# Antibody substitutions at the surface of Hub1

Hub1 is a small eukaryotic ubiquitin-like modifier. The site considered here spans its N-terminal strands, an adjacent helix and nearby loops, and the binder is an antibody Fv.

Target sequence: MIEVLCNDRLGKKVRVKCMPDDTVGDFKKLVAAQTGTDPRRIVLKKWHSVFKDNITLADYEIHDGMSLEMYYS

Starting design: VH: QVQLVQSGAEVKKPGSSVKVSCKASGYSFNLQAINWVRQAPGQGLEYLGIIIPILDKTNYNEKFKGRVTITADKSTSTAYMELSSLRSEDTAVYYCARGIISYSPEGDGFSVWGQGTMVTVSS VL: DVVMTQSPLSLPVTLGQPASISCRSSQSLLNGFGYSRLYWFQQRPGQSPRRLIYQAGNRYSGVPDRFSGSGSGTDFTLKISRVEAEDVGVYYCMQDRKDPYTFGQGTKLEIK

Backbone model:
């Protein structure tokens, strides 16, 4: 298990426990469960890259303690 | 009230399987994890694995790989743990415990436990 | 696996006196945010475990303030400032920093 921080444009911060082998799409479901939002509207970014749903957090080299940018589409 | 209610005690022969149920109530089952932990008589606690119903995803302690299967039925809010190829060393009380799938200071660390299910493996 | 070692394994205490339980991990439990992923549980005789402490030092709601936790990284301590009869049971530390989650052997607290 790792912990990842998501920051939205309104300054809201969400810390999420997850597994490195979770896909970005599955991670969005965890974020949505905590925030009461629609996971299909969540867009995650880091390093000027928008993350694709079918790639794992580990494959994007997202590690414990990292911060991601979160936007709504 | 949040509750986890487990199935009743079982007596099994070596080589057979057991399936323990854990019915959840008082919260949104899909949004939290269920962990399984066992305790042999007079012994400590041993972690078996987790199911995350919203992801339909499991993670097992490698010690039990190939013998343990954890499932969930979202429609009945029930988690199951099945242990196969039973040995006398598997005699234990088996607990389900609710875990948090997202960070919360007060929500971490197995917030609610079932009452336990005694599984006795004897010839 | 991360090995969790408790001491003592048996702790007889006089009512009203303090108790101290040590837990050591074979690896650091610090996460990327600087918190130790260390928990304490209490199991009273004949009952399921209940949670006491998270992040090494924080009490869960409803846990009496005579319970306190301290430590960071690999060395942790649970203290009971004045032991009461209801505190009899087995105390476990647990880590969820690395898979699989692992528990200490337990410390059995008894009244002398």
């Amino acid at each position: 298990m790792i912990e990842v921080l998501c920051n939205d444009r309104l300054g809201k911060k969400v810390r999420v426990k997850c597994m490195p082998d979770d896909t970005v799409g599955d991670f969005k479901k965890l974020v949505a469960a905590q925030t009461g939002t629609d996971p299909r509207r969540i867009v995650l970014k880091k390093w000027h890259s928008v993350f694709k749903d079918n790639i794992t957090l580990a494959d994007y080299e997202i590690h414990d303690g990292m911060s991601l940018e979160m936007y709504y589409s | 009230q949040v509750q986890l209610v487990q199935s009743g005690a079982e007596v099994k022969k070596p080589g057979s399987s057991v399936k323990v149920s854990c019915k959840a109530s008082g919260y949104s089952f899909n949004l939290q994890a269920i962990n399984w932990v066992r305790q042999a008589p007079g012994q400590g606690l041993e972690y078996l694995g987790i199911i995350i119903p919203i992801l339909d995803k499991t993670n097992y302690n490698e010690k039990f790989k190939g013998r343990v299967t954890i499932t969930a039925d979202k429609s009945t809010s029930t988690a199951y743990m099945e242990l196969s190829s039973l040995r006398s060393e598997d005699t234990a009380v088996y607990y389900c415990a609710r875990g948090i799938i997202s960070y919360s200071p007060e929500g971490d660390g197995f917030s609610v436990w079932g009452q336990g299910t005694m599984v006795t493996v004897s010839s | 696996d991360v090995v969790m070692t408790q001491s003592p394994l048996s702790l007889p205490v006089t009512l009203g006196q303090p108790a101290s339980i040590s837990c050591r991990s074979s690896q650091s439990l610090l996460n990327g945010f600087g918190y130790s992923r260390l928990y304490w549980f209490q199991q009273r005789p004949g009952q399921s475990p209940r949670r006491l402490i998270y992040q090494a030092g924080n009490r869960y709601s409803g846990v009496p303030d005579r319970f306190s936790g301290s430590g960071s990284g690999t060395d942790f301590t649970l203290k009971i400032s004045r032991v009461e009869a209801e505190d009899v049971g087995v105390y476990y530390c647990m880590q969820d920093r690395k898979d699989p989650y692992t528990f200490g052997q337990g410390t059995k607290l008894e009244i002398k």

All structures and binding effects described here come from computational prediction, not laboratory measurement. Numbering is sequential along each chain and follows no antibody scheme. Each step modifies the reference, the best design so far, and is compared with it.

## The heavy-chain loops and CDR-L1

Should the heavy-chain combination p.Lys57Tyr, p.Ile101Tyr and p.Ser102Tyr be avoided? Yes, predicted binding drops sharply. In the reference, Lys57 in CDR-H2 forms salt bridges with Hub1 Asp21 and Asp22, while CDR-H3 Ile101 and Ser102 meet Leu30 and Gln34 on the target's helix. The variant cannot be placed reliably. Lost charge pairing or crowding could be responsible, but no substitution can be singled out.

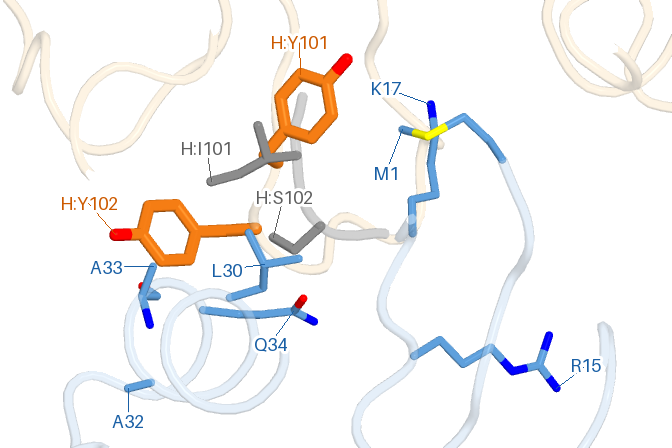
Heavy-chain p.Ile101Tyr and p.Ser102Tyr are overlaid on the reference pose, with old side chains gray, new ones orange and target residues, including Leu30 and Gln34, blue. Here and below, any dashes link polar atoms that lie close in one sampled model; the text counts only contacts that most of the models share.

Might the light-chain p.Phe33Arg variant bind more poorly? Yes, much poorer binding is expected. This CDR-L1 ring lies across Hub1 Glu3, Val4, Leu5, Arg15 and Gly65. No dependable pose emerges with arginine, which plausibly fits this partly nonpolar patch badly and brings positive charge near target Arg15.

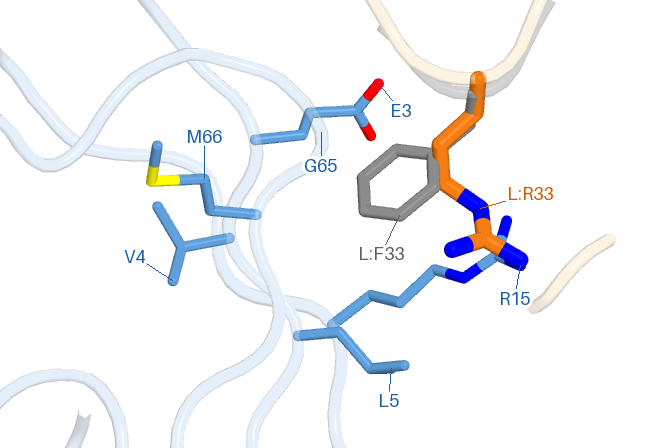
Light-chain p.Phe33Arg is overlaid on the reference pose beside Hub1 Glu3, Leu5 and Arg15.

Would you expect heavy-chain p.Asp108His with light-chain p.Phe33Asn and p.Asp99Ser to help engage the target? No, they are predicted to hinder engagement severely. The Phe33 ring goes again, as does the CDR-H3 carboxylate that pairs with Hub1 Lys17. Asp99, in CDR-L3, only grazes target Met1 beforehand. The first two losses seem the likelier causes, though the variant's contacts are uncertain.

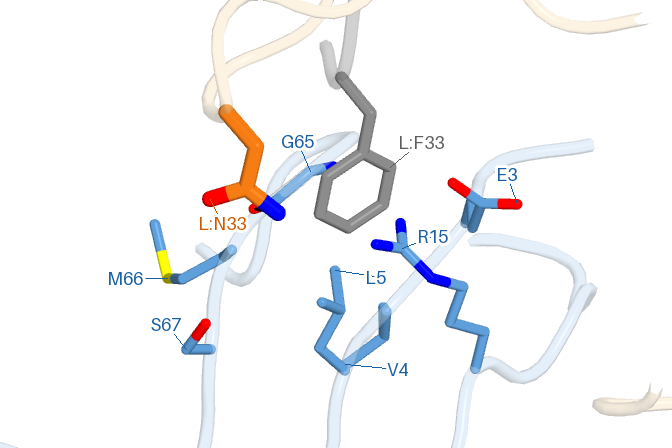
Light-chain p.Phe33Asn appears with Hub1 Glu3, Leu5, Arg15 and Gly65.

Does light-chain p.Arg37Asp strengthen, weaken or preserve binding, at a best estimate? It weakens it greatly, by this prediction. Arg37 in CDR-L1 forms a salt bridge with Hub1 Glu3. Aspartate is shorter and may repel that glutamate, although there is no trustworthy pose to confirm this. The starting design remains the reference.

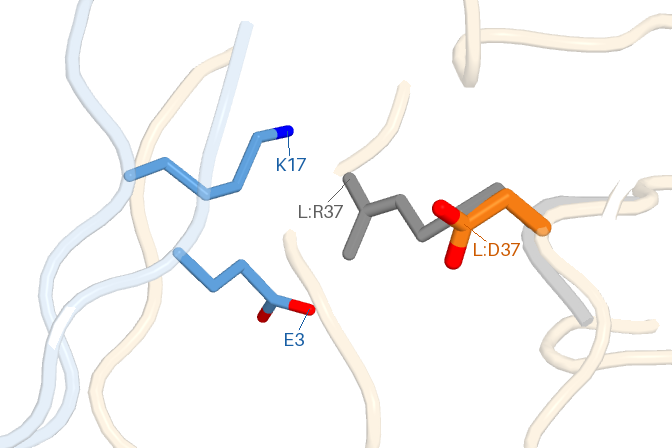
Light-chain p.Arg37Asp is overlaid on the reference pose near Hub1 Glu3 and Lys17.

## Around CDR-H3 and the target's strands

How do heavy-chain p.Gly99Ser and p.Ser102Tyr, together with light-chain p.Asn31Ser, affect recognition? Predicted recognition improves greatly, and this variant becomes the reference. Heavy-chain Tyr102 rests against Hub1 Gln34 without serine's hydrogen bond, while position 99 has no stable target contact before or after. Light-chain Ser31 gives up asparagine's hydrogen bond to target Glu3 and just brushes Asp64. Nearby, light-chain Arg37 trades its Glu3 salt bridge for a hydrogen bond to the target's Met1 backbone.

The broader tyrosine surface may help, but the gain belongs to the whole set: p.Ser102Tyr also appears in the poorly ranked first step.

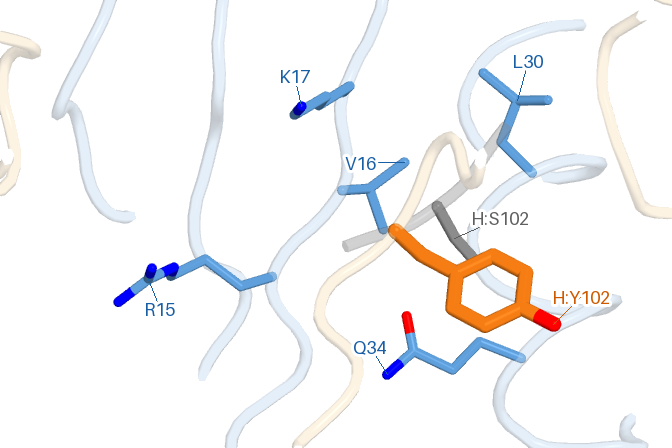
Heavy-chain p.Ser102Tyr is shown with Hub1 Lys17, Leu30 and Gln34.

Should light-chain p.Tyr35Gly be avoided? Yes, modelled binding drops. This CDR-L1 tyrosine hydrogen-bonds to Hub1 Glu3, whereas glycine makes no lasting contact. Light-chain Arg37 switches from the target's Met1 backbone back to Glu3 and approaches the like-charged Arg15. A new hydrogen bond from light-chain Asp99 to target Met1 apparently fails to compensate.

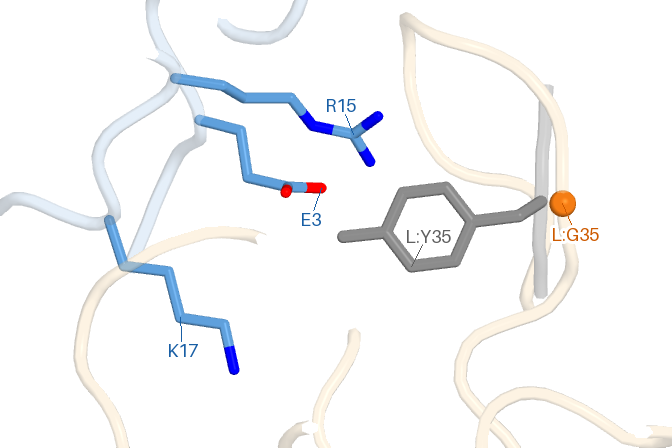
Light-chain p.Tyr35Gly appears alongside Hub1 Glu3, Arg15 and Lys17.

Might heavy-chain p.Ile100Thr make the antibody bind more poorly? Yes, poorer binding is expected. The CDR-H3 isoleucine hardly reaches Hub1 Lys17, while threonine hydrogen-bonds to it, and neighbouring heavy-chain Ile101 gains contact with target Leu30. These additions do not explain the decline. Perhaps a larger hydrophobic side chain supports the loop itself.

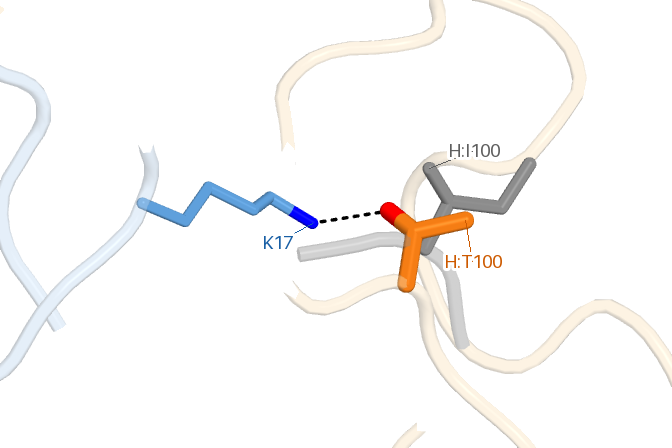
Heavy-chain p.Ile100Thr is shown beside Hub1 Lys17.

Would you expect heavy-chain p.Ile52Val with light-chain p.Phe33Val and p.Asp96Leu to aid engagement? No, computed engagement is far weaker. Light-chain Val33 keeps contact with Hub1 Glu3 but misses Leu5, Arg15 and Gly65, and Leu96 loses aspartate's salt bridge to target Lys17. Heavy-chain Val52 gives up faint contacts with target Met1, Met19 and Leu30. The causes are entangled, but a small hydrophobic residue does not reproduce the ring's coverage here.

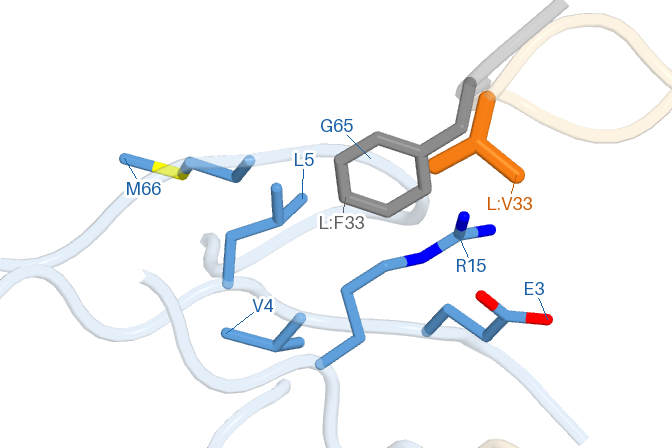
Light-chain p.Phe33Val is drawn with Hub1 Glu3, Leu5, Arg15 and Gly65.

What is your best estimate for heavy-chain p.Ile100Leu and p.Tyr102Phe with light-chain p.Arg37Lys: stronger, weaker or preserved binding? Roughly preserved, by this prediction, so the reference stands. Heavy-chain Leu100 skims Hub1 Lys17 as isoleucine does, and Phe102 still lies against target Gln34, suggesting that the hydroxyl is dispensable. Light-chain Lys37 loses the hydrogen bond to target Met1 but keeps the positive charge.

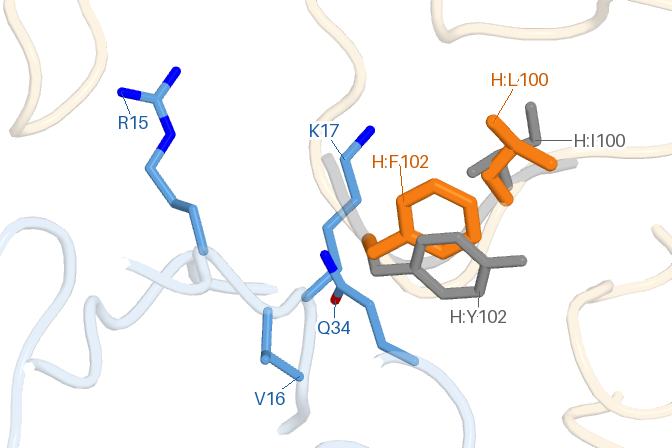
Heavy-chain p.Tyr102Phe and p.Ile100Leu appear with Hub1 Arg15, Lys17 and Gln34.

Can you help me understand how heavy-chain p.Lys57His and p.Asp108Lys with light-chain p.Tyr35Glu affect recognition? Predicted recognition suffers. Heavy-chain His57 replaces salt bridges to Hub1 Asp21 and Asp22 with hydrogen bonds. Heavy-chain Lys108 abandons target Lys17 and pairs with Glu3, but sits near Arg15. Light-chain Glu35 does the converse, pairing with target Arg15 while close to Glu3. Each new salt bridge thus comes with a likely repulsion, which may cancel its benefit.

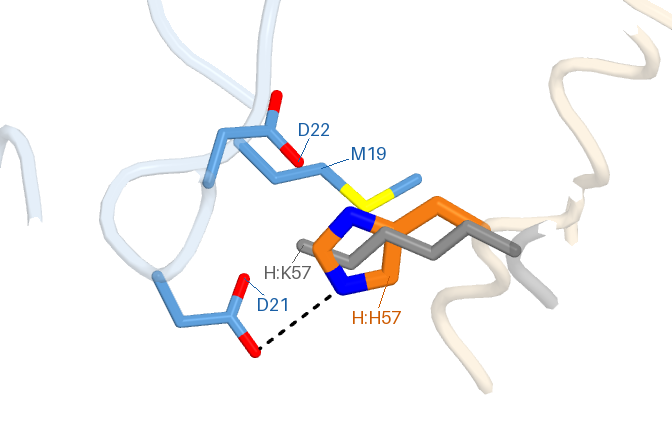
Heavy-chain p.Lys57His is shown with Hub1 Met19, Asp21 and Asp22.

Should heavy-chain p.Gly107Glu be avoided? No, it boosts predicted binding and joins the reference. Neither residue at this CDR-H3 position holds a steady contact with Hub1, but heavy-chain Tyr103 gains a hydrogen bond to target Arg15. The effect looks indirect: replacing glycine may restrict the loop to more suitable shapes.

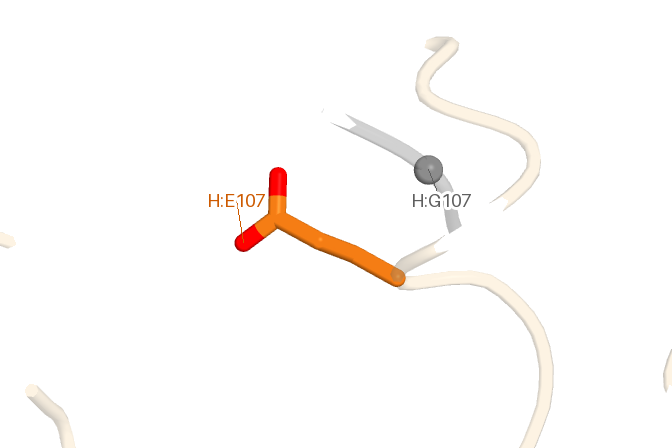
Heavy-chain p.Gly107Glu is shown with no target residue near enough to draw.

## CDR-H2 and the light-chain loops

Might the light-chain p.Gly32Arg variant bind more poorly? Yes, far poorer binding is expected. Glycine in CDR-L1 makes a backbone hydrogen bond to Hub1 Asp64. Arginine loses it and lies against target Asp64 and Gly65 without forming a salt bridge. Close backbone approach seems to matter more here than an opposite charge.

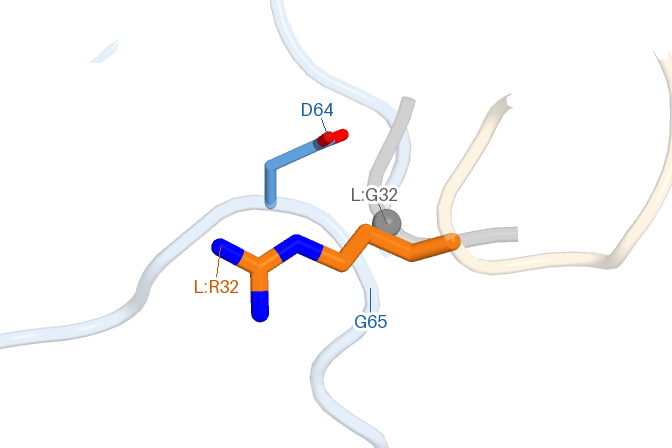
Light-chain p.Gly32Arg appears beside Hub1 Asp64 and Gly65.

Would you expect heavy-chain p.Leu55Asp and p.Tyr103Gln with light-chain p.Asp96Leu to help engagement? No, they are predicted to hinder it greatly. In the reference, heavy-chain Leu55 nestles against Hub1 Asp26, Lys29 and Leu30, and Tyr103 engages target Arg15. Light-chain Asp96 now only grazes target Met1. The variant has no convincing pose, but an acid near target Asp26 and the loss of an aromatic ring are both plausible costs.

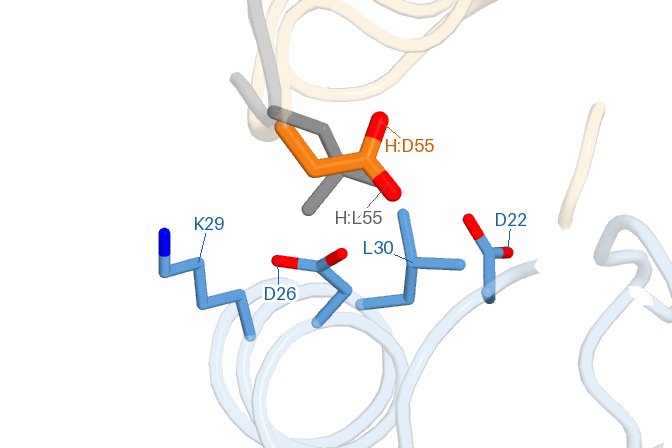
Heavy-chain p.Leu55Asp is drawn with Hub1 Asp22, Asp26, Lys29 and Leu30.

Would you estimate that light-chain p.Arg37Tyr strengthens, weakens or preserves binding? It weakens it markedly, by this computation. Arginine sits near the like-charged Hub1 Lys17, whereas tyrosine touches Met1 and hydrogen-bonds to Asp64 and the Glu3 backbone. Elsewhere, however, heavy-chain Ile101 loses its backbone pairing with target Lys17, and heavy-chain Lys57 and Asn59 lose packing against target Asp22 and Met19. The ring may gain local contacts at the expense of the overall fit.

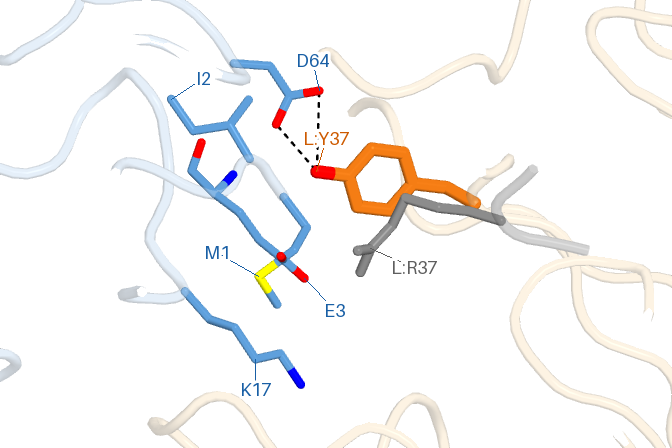
Light-chain p.Arg37Tyr is shown among Hub1 Met1, Glu3, Lys17 and Asp64.

What effect does light-chain p.Asp99Leu have on recognition? Predicted recognition improves greatly, and the substitution is kept. The CDR-L3 aspartate scarcely meets Hub1 Met1, while leucine settles against both Met1 and Met19, probably a better match for their nonpolar side chains. Heavy-chain Ile52 and Leu31 also gain packing against target Met19 and Gln34, respectively. Heavy-chain Tyr103 loses its hydrogen bond to target Arg15, so that bond appears inessential.

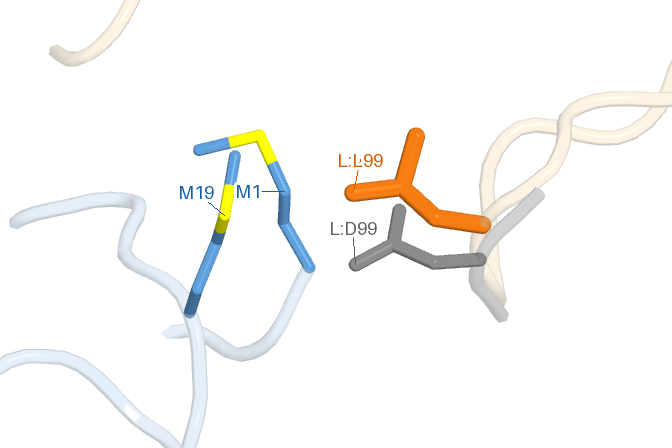
Light-chain p.Asp99Leu appears with Hub1 Met1 and Met19.

## The whole interface

The best design carries heavy-chain p.Gly99Ser, p.Ser102Tyr and p.Gly107Glu with light-chain p.Asn31Ser and p.Asp99Leu. It ranks far above the start, and its interface is confidently predicted.

Final design: VH: QVQLVQSGAEVKKPGSSVKVSCKASGYSFNLQAINWVRQAPGQGLEYLGIIIPILDKTNYNEKFKGRVTITADKSTSTAYMELSSLRSEDTAVYYCARSIIYYSPEEDGFSVWGQGTMVTVSS VL: DVVMTQSPLSLPVTLGQPASISCRSSQSLLSGFGYSRLYWFQQRPGQSPRRLIYQAGNRYSGVPDRFSGSGSGTDFTLKISRVEAEDVGVYYCMQDRKLPYTFGQGTKLEIK

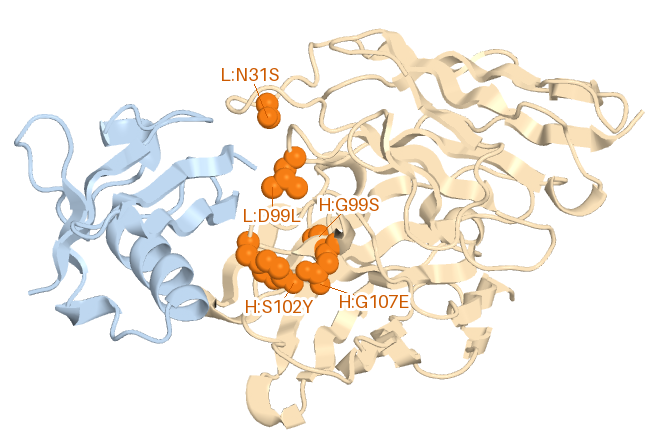
The final complex shows Hub1 in pale blue and the antibody in pale orange, with side chains that differ from the start as orange spheres.

The predictions favor nonpolar coverage of Hub1: leucine at light-chain 99 against the target's methionines, phenylalanine at light-chain 33 over its strands and, on evidence from combined substitutions, leucine at heavy-chain 55 and an aromatic ring at heavy-chain 102 against its helix.

Around these, they favor heavy-chain Lys57 facing target Asp21 and Asp22, heavy-chain Asp108 facing target Lys17, and light-chain Tyr35 bonding to target Glu3. The light chain also fares best with glycine at 32 and a positive residue at 37, and the heavy chain with a hydrophobic residue at 100 and glutamate at 107.

They disfavor reversing those charges, shrinking the contacting rings and adding bulk beside target Asp64. Extra contacts alone do not ensure better predicted binding.